Student: The target is PncC, a bacterial nicotinamide-nucleotide amidohydrolase. Its site spans helices, loops and a strand, mixing hydrophobic and charged side chains.

The target sequence is: MSNITHVLADKLTALGWMMATAESCTGGLIAAQCTDSPGSSRWFDRGLVTYSNAAKSELLGVEPSLIAAHGAVSEEVARAMALGAVYRTQARAAVSVTGIAGPDGGSDAKPVGTVWFAWCIDGLVYSECKLFTGTRQDVRQASCVHALQALIQRLPVQT

The starting 93-residue minibinder is: MRFSERAADAVYDFQRAGYEFARSGSEADRRELERTFRAAERRLRRGGFDEKADRLREAYAAAYRGPDAFISAFVHIYKGIDETDYLRRRLRR

In silico complex, binder last:
Amino acid sequence: MSNITHVLADKLTALGWMMATAESCTGGLIAAQCTDSPGSSRWFDRGLVTYSNAAKSELLGVEPSLIAAHGAVSEEVARAMALGAVYRTQARAAVSVTGIAGPDGGSDAKPVGTVWFAWCIDGLVYSECKLFTGTRQDVRQASCVHALQALIQRLPVQT
Amino acid sequence: MRFSERAADAVYDFQRAGYEFARSGSEADRRELERTFRAAERRLRRGGFDEKADRLREAYAAAYRGPDAFISAFVHIYKGIDETDYLRRRLRR
């Protein structure tokens, strides 16, 4: 994890960019990882923990009708969360995470371990759904790792 | 299914113009929104992406309601673009 955040710091610093996080099921774990080392304020702007649907709307501008139409754990809501995290902050990059960490809350369509991610890179959005196995803690931890690793992959290479 | 680079550029310009107008409400931003909307809609329809062009028109209308409405309407438009290569090219310009 510290190696991941070191690579992330180098890439964002080289770009002159800040990042933000928009977290639901991870509860702030991603932001905690980003701020674990000294000097992270040079590249990490803020973490927005939107654990409730109301918080997604109030902090990130996710419309209640979007949540009602697709559910909080959905591609549409994950993308809106990431866009909100970029447009409502100083960040040029953001990652959003919304999912069902369990042990309850799953369905046939969205079983426990279903996690939607989105990455907003200077306004351009990618999204991905993962299905993790294990305990609630395993799902949350795997989500944190994947969010940061995939962000590194998607950040542009400065040339 | 992927956009052409020119269609992706037009959609990206529209996205930025739409958010800026939705936030500011200024006449200059309204003119830029209108210009970028027309360019992006044309390229999407010429490329056969009529469903995405319809979504773009919904986002255009949503920009008049505010930035949150614009973002909610916009969330699906980039699906299928190779964003990594696009960002690299955009940053070089």
């Amino acid at each position: 994890m510290s190696n991941i955040t070191h690579v992330l710091a180098d890439k964002l610093t080289a770009l002159g960019w800040m990042m933000a996080t928009a977290e639901s099921c991870t509860g702030g774990l991603i932001a905690a990882q980003c701020t674990d080392s000294p000097g992270s304020s040079r590249w990490f702007d803020r973490g927005l923990v939107t654990y409730s649907n109301a918080a997604k709307s109030e902090l990130l501008g996710v419309e209640p009708s979007l949540i009602a139409a697709h559910g909080a754990v959905s591609e549409e809501v994950a993308r809106a969360m990431a866009l909100g995290a970029v447009y409502r902050t100083q960040a040029r990059a953001a990652v959003s995470v919304t999912g069902i960490a369990g042990p309850d809350g799953g369905s046939d369509a969205k079983p426990v371990g279903t996690v939607w991610f989105a990455w907003c890179i200077d306004g351009l959005v990618y999204s991905e759904c993962k299905l993790f196995t294990g305990t609630r803690q395993d799902v949350r931890q795997a989500s944190c790792v994947h969010a940061l690793q995939a962000l590194i992959q998607r950040l542009p290479v400065q040339t | 299914m992927r956009f052409s680079e020119r269609a992706a550029d037009a959609v990206y310009d529209f996205q930025r113009a739409g958010y800026e107008f939705a936030r500011s409400g200024s006449e200059a931003d309204r003119r830029e929104l209108e210009r970028t909307f027309r360019a992006a809609e044309r390229r999407l329809r010429r490329g056969g992406f009529d469903e995405k062009a319809d979504r773009l028109r919904e986002a255009y209308a949503a920009a008049y309601r505010g930035p949150d409405a614009f973002i909610s309407a916009f969330v699906h438009i980039y699906k299928g673009i190779d964003e990594t290569d696009y960002l690299r090219r955009r940053l070089r310009r």

Tutor: All structures and binding changes here are computed predictions, not measurements. Binder helix 4 lies against the target's helices, while helices 1 and 5 meet the strand around target Leu124.

Student: Does binding get worse or better with Tyr12→Arg and His76→Tyr?

Tutor: Worse, the prediction says, so neither stays. Arg12 still touches target Leu124 but loses tyrosine's hydrogen bond to the target's Asp122 backbone. Tyr76 leaves target Glu76 for Leu66 and His70. The pose also shifts, and neither substitution can be blamed alone.

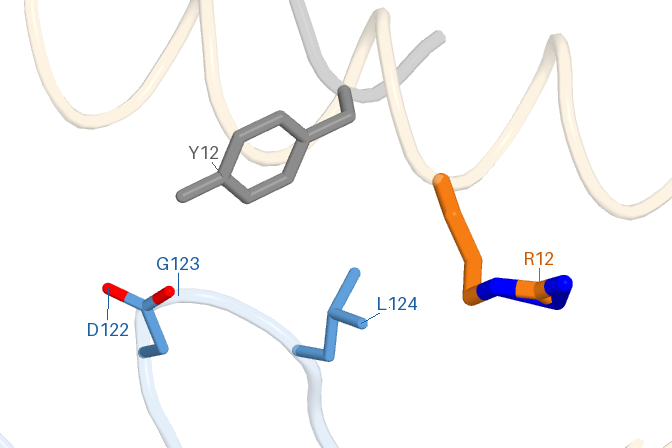
Tyr12→Arg beside target Asp122, Gly123 and Leu124, with the old side chain gray, the new one orange and target residues blue. Each close-up shows one of several predicted models, with close polar atoms joined by dashes; only those that persist from model to model count as bonds in the text.

Student: Does the variant with Tyr12→Phe and Glu83→Ile hold the target more tightly?

Tutor: Seemingly yes; its predicted grip is far tighter, making it the best design so far. Phe12 gives up the backbone hydrogen bond and rests against target Gly123 and Leu124. On helix 5, Glu83 touched only target Tyr126, whereas Ile83 also covers Leu124 and Val125. This strand probably suits hydrophobic partners.

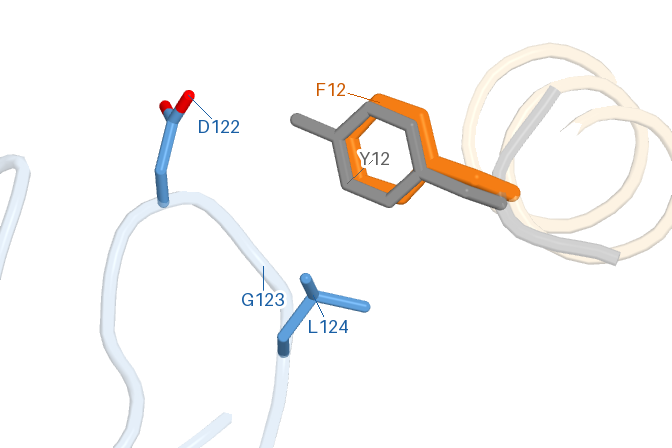
Tyr12→Phe beside target Asp122, Gly123 and Leu124.

Student: Would I regret ordering Gln15→Leu, Ser72→Gln and Lys79→Phe?

Tutor: Probably; predicted binding gets far worse, and the binder cannot be placed reliably. Gln15 had hydrogen-bonded to target Tyr87 and the Gly123 backbone, Ser72 to the target's Glu63 backbone, and Lys79 had paired with target Glu76. Disturbing those polar contacts together may be too costly.

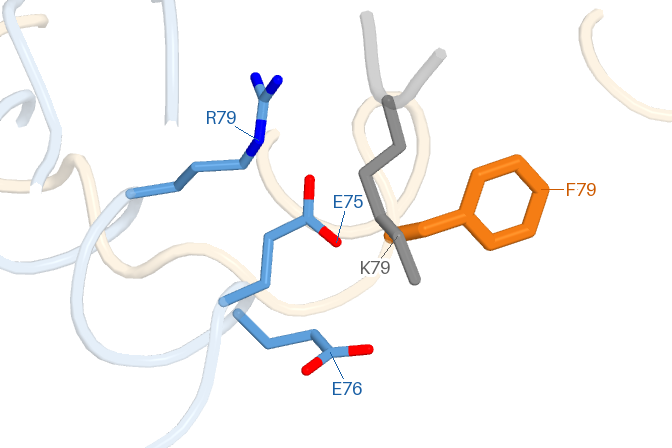
Lys79→Phe laid onto the earlier pose, near target Glu75, Glu76 and Arg79.

Student: How does Lys79→His with Leu87→Phe compare with the best design so far?

Tutor: It falls short in predicted affinity. His79 replaces the salt bridge with hydrogen bonds to target Glu75 and Glu76. Phe87 trades target Ile121 for Val125, while binder Ile83 loses target Leu124 and Val125. The larger ring may crowd its neighbour off the strand.

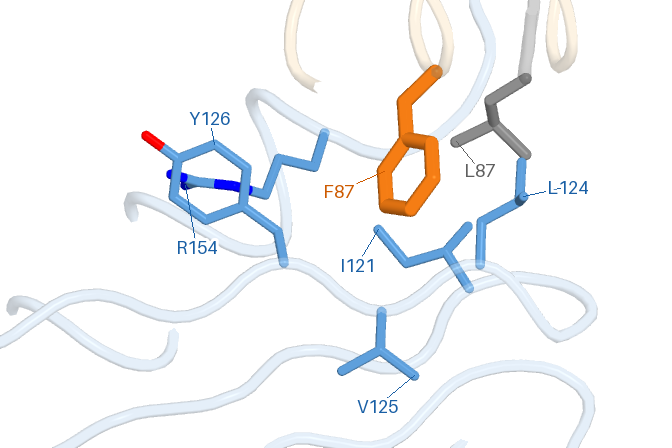
Leu87→Phe among target Ile121, Leu124, Val125 and Tyr126.

Student: Do Ile71→Thr and Val75→Leu compromise recognition of the target?

Tutor: Yes, predicted recognition suffers badly, with no dependable pose. On helix 4, Ile71 had nestled against target Ala80, Leu83 and Tyr87, and Val75 against target Glu76, Arg79 and Ala80. Threonine may be too polar for this patch, or leucine too long.

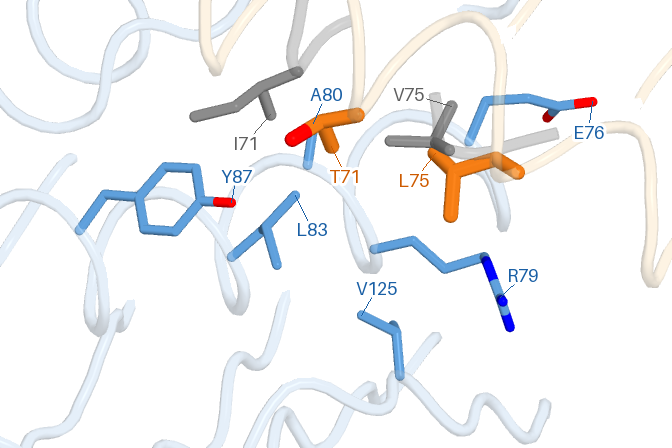
Ile71→Thr and Val75→Leu near target Arg79, Ala80, Leu83 and Tyr87.

Student: Is binding worse or better with Phe12→Thr and Asp68→Leu?

Tutor: Far worse, by prediction, and the binder's placement becomes uncertain. The substitutions remove both the ring against target Gly123 and Leu124 and the salt bridge to target Arg88. Either loss could matter.

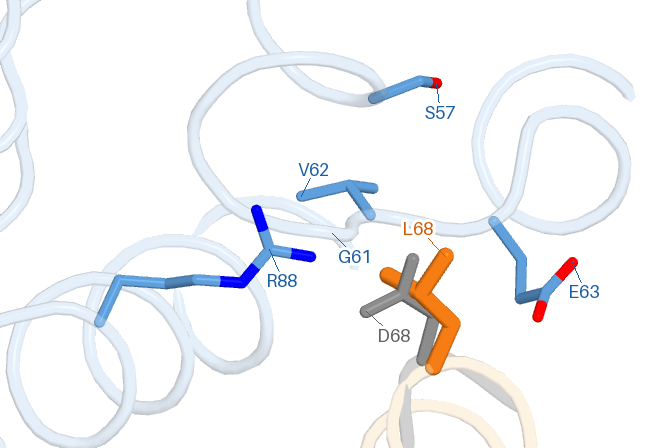
Asp68→Leu near target Gly61, Glu63 and Arg88.

Student: Do Phe12→Met, Asp68→Asn and Lys79→Glu give a tighter hold?

Tutor: Seemingly not; the modelled grip loosens greatly. Met12 keeps phenylalanine's partners, and Asn68 turns the salt bridge with target Arg88 into a hydrogen bond. Glu79 puts a negative charge beside target Glu75 and Glu76, so repulsion plausibly contributes.

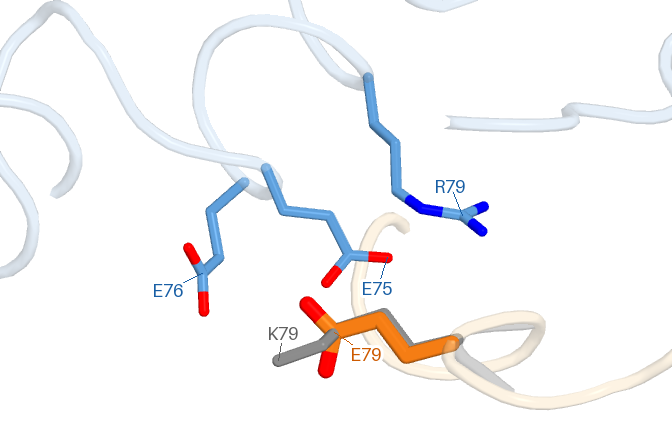
Lys79→Glu beside target Glu75, Glu76 and Arg79.

Student: Is Thr84→Ser with Leu87→Glu something I'd regret ordering?

Tutor: Probably; binding is expected to be far worse. Ser84 loses threonine's hydrogen bond to target Tyr126. Glu87 makes one to that tyrosine but abandons leucine's contacts with target Ile121 and Leu124. A charge seems a poor exchange for that hydrophobic cover.

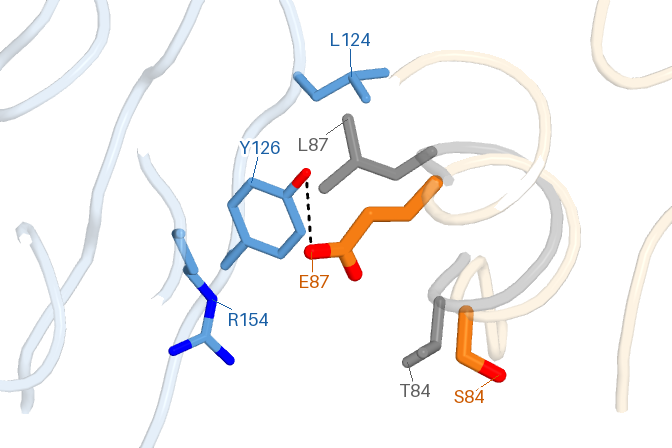
Leu87→Glu and Thr84→Ser near target Leu124, Tyr126 and Arg154, with the old binder laid onto the new pose.

Student: How does the affinity with Tyr19→Arg and Val75→Leu compare?

Tutor: It is predicted to fall far short of the best design so far, without a trustworthy pose. Tyr19's ring had leaned on target Tyr87. Both rounds with Leu75 fare badly, suggesting limited room near target Ala80, though neither isolates it.

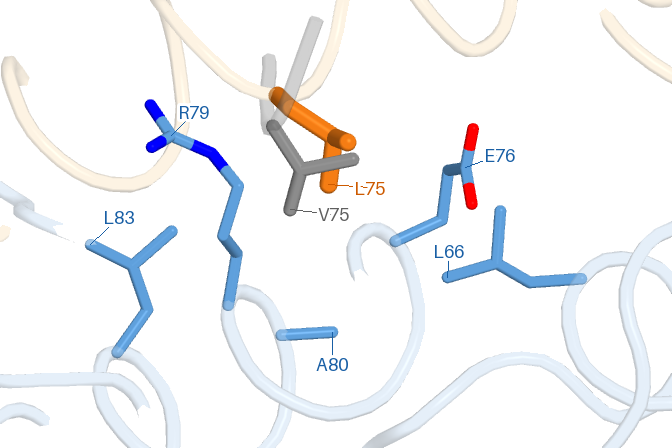
Val75→Leu near target Glu76, Arg79 and Ala80.

Student: Do Ile71→Pro and Arg90→Met compromise recognition?

Tutor: Yes, severely in the prediction, which settles on no clear pose. Proline may distort helix 4 where isoleucine met target Ala80, Leu83 and Tyr87. Methionine also cannot reproduce arginine's salt bridge to target Asp122.

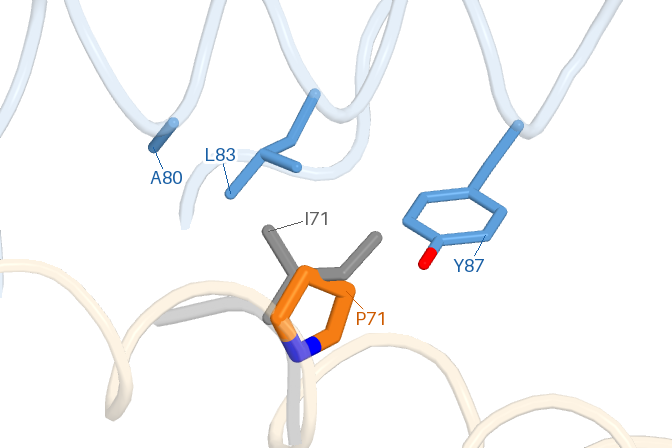
Ile71→Pro laid onto the earlier pose, near target Ala80, Leu83 and Tyr87.

Student: Does binding get worse or better with the binder's Gly80→Phe and Arg88→Ala?

Tutor: Far worse, as computed, with no reliable placement. Both original residues only grazed the target, so contacts don't explain this. The binder's loop may need glycine's backbone flexibility.

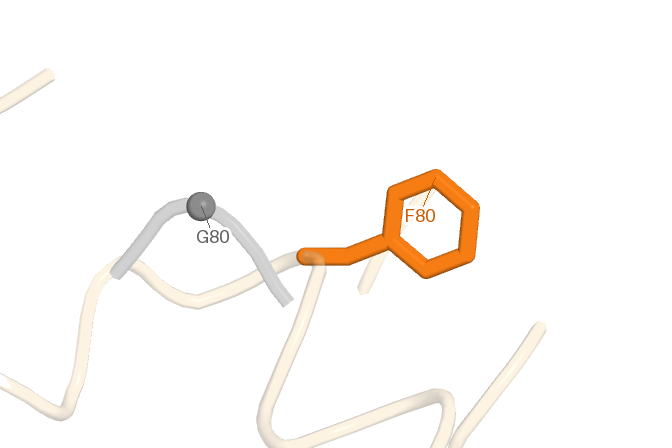
Gly80→Phe laid onto the earlier pose, with no target residue close enough to draw.

Student: Does the variant with His76→Tyr and Leu87→Val hold on more tightly?

Tutor: Seemingly yes; predicted binding improves, and both are carried forward. Where histidine only brushed the surface, Tyr76 lies against target Leu66 and Glu76 and hydrogen-bonds to His70. Val87 keeps target Leu124 and Tyr126, while binder Leu91 takes over the contact with target Ile121. This hints that Arg12 was the first round's problem, although the designs differ elsewhere too.

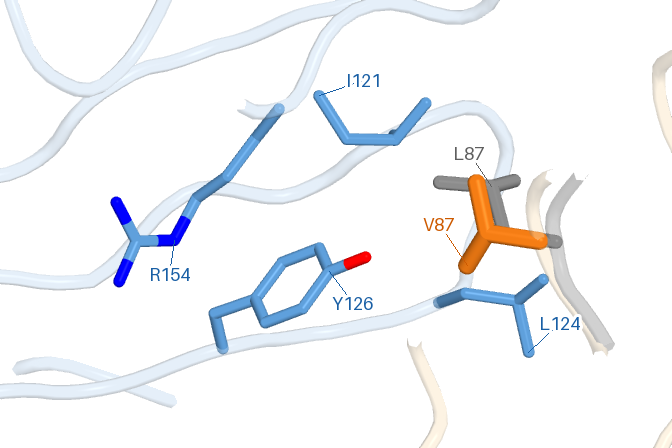
Leu87→Val near target Ile121, Leu124 and Tyr126.

Student: Would I regret ordering a binder with Glu20→Arg, Asp68→Pro and Arg88→Glu?

Tutor: Probably; predicted binding gets worse. Binder positions 20 and 88 make no lasting contact before or after. Pro68 still touches target Gly61 but loses the salt bridge to target Arg88, the likeliest visible cause.

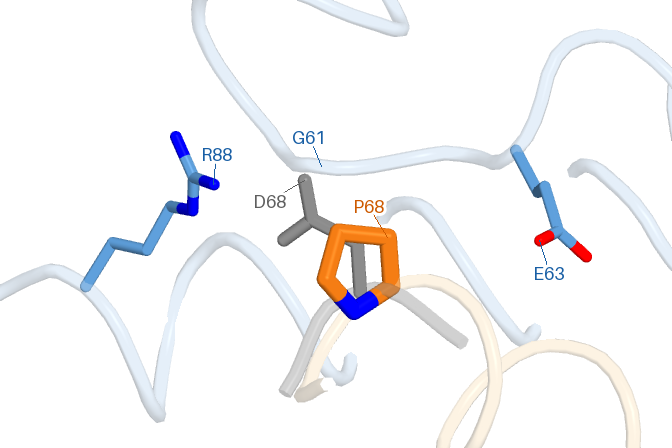
Asp68→Pro beside target Gly61, Glu63 and Arg88.

Student: How does the variant with Lys79→Leu, Leu91→Phe and Arg93→Gly compare in affinity?

Tutor: It is predicted to outperform the best design so far, and replaces it. Leu79 gives up the salt bridge but lies along target Glu75, Glu76 and Arg79, perhaps against their carbon stems. Phe91 keeps target Ile121, Asp122 and Pro156 and adds Trp17, plausibly filling that hydrophobic corner better. Binder position 93 still only skims target Thr159.

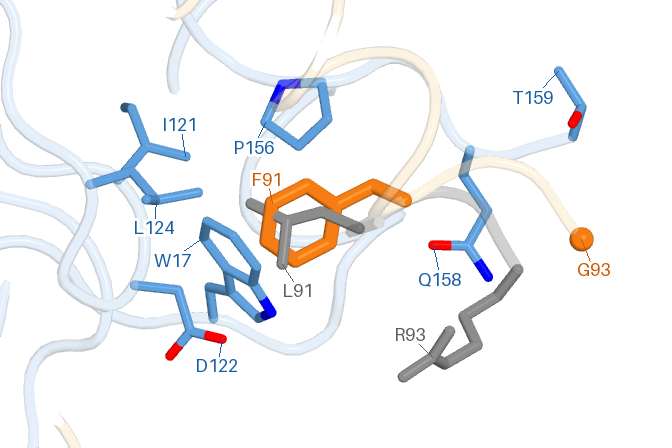
Leu91→Phe and Arg93→Gly near target Trp17, Ile121, Pro156 and Thr159.

Student: Do Tyr76→Thr and Ile83→Gln compromise recognition?

Tutor: Yes, predicted recognition is far poorer. Thr76 loses tyrosine's contacts with target Leu66 and His70. Gln83 keeps target Tyr126 and hydrogen-bonds to the Val125 backbone, but no longer packs against Leu124 or Val125. The new bond apparently cannot repay the packing lost at both positions.

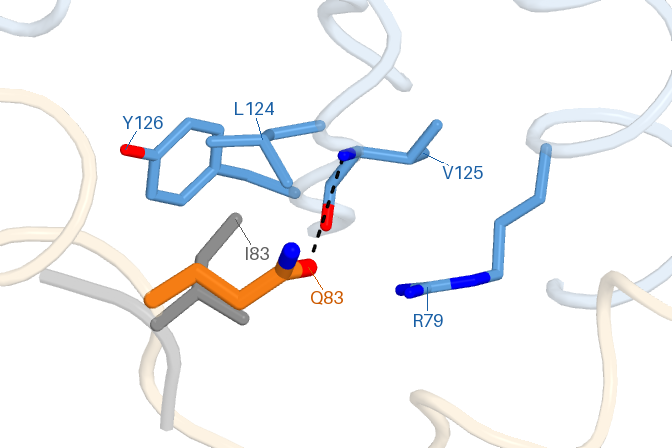
Ile83→Gln beside target Leu124, Val125 and Tyr126.

Student: Which design is best overall?

Tutor: The one from round fourteen, predicted to bind far better than the start, with a confidently modelled interface. It carries Tyr12→Phe, His76→Tyr, Lys79→Leu, Glu83→Ile, Leu87→Val, Leu91→Phe and Arg93→Gly.

Its sequence is: MRFSERAADAVFDFQRAGYEFARSGSEADRRELERTFRAAERRLRRGGFDEKADRLREAYAAAYRGPDAFISAFVYIYLGIDITDYVRRRFRG

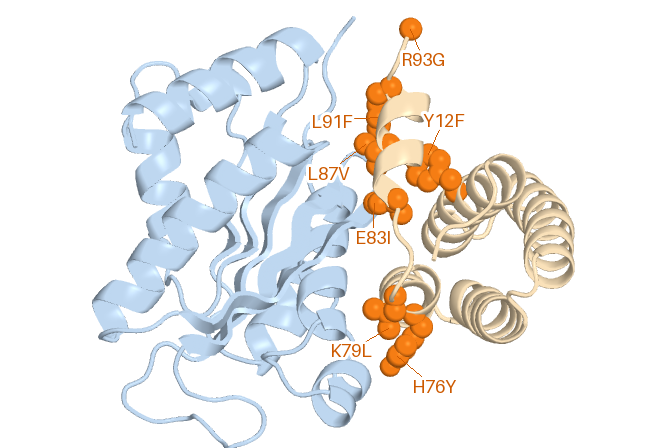
The final complex, with the target pale blue, the binder pale orange and side chains that differ from the start as orange spheres.

Student: What does this target want from a binder?

Tutor: The predictions favor hydrophobic cover of the target's strand around Leu124 and Tyr126, supplied by binder Phe12, Ile83, Tyr86 and Val87, with Phe91 reaching target Trp17. Against the target's helices, they favor branched hydrophobic Ile71 and Val75, a tyrosine at 76 that both packs and hydrogen-bonds, and leucine at 79. They also favor keeping the polar links: binder Asp68 to target Arg88, binder Arg90 to target Asp122, and binder Gln15 and Tyr19 to target Tyr87.

Since the substitutions come in groups, each preference is an inference. With that caution, the predictions argue against polar residues at binder positions 71 and 83, negative charge at 79 or 87, extra bulk at 75, 80 or 87, and proline in helix 4.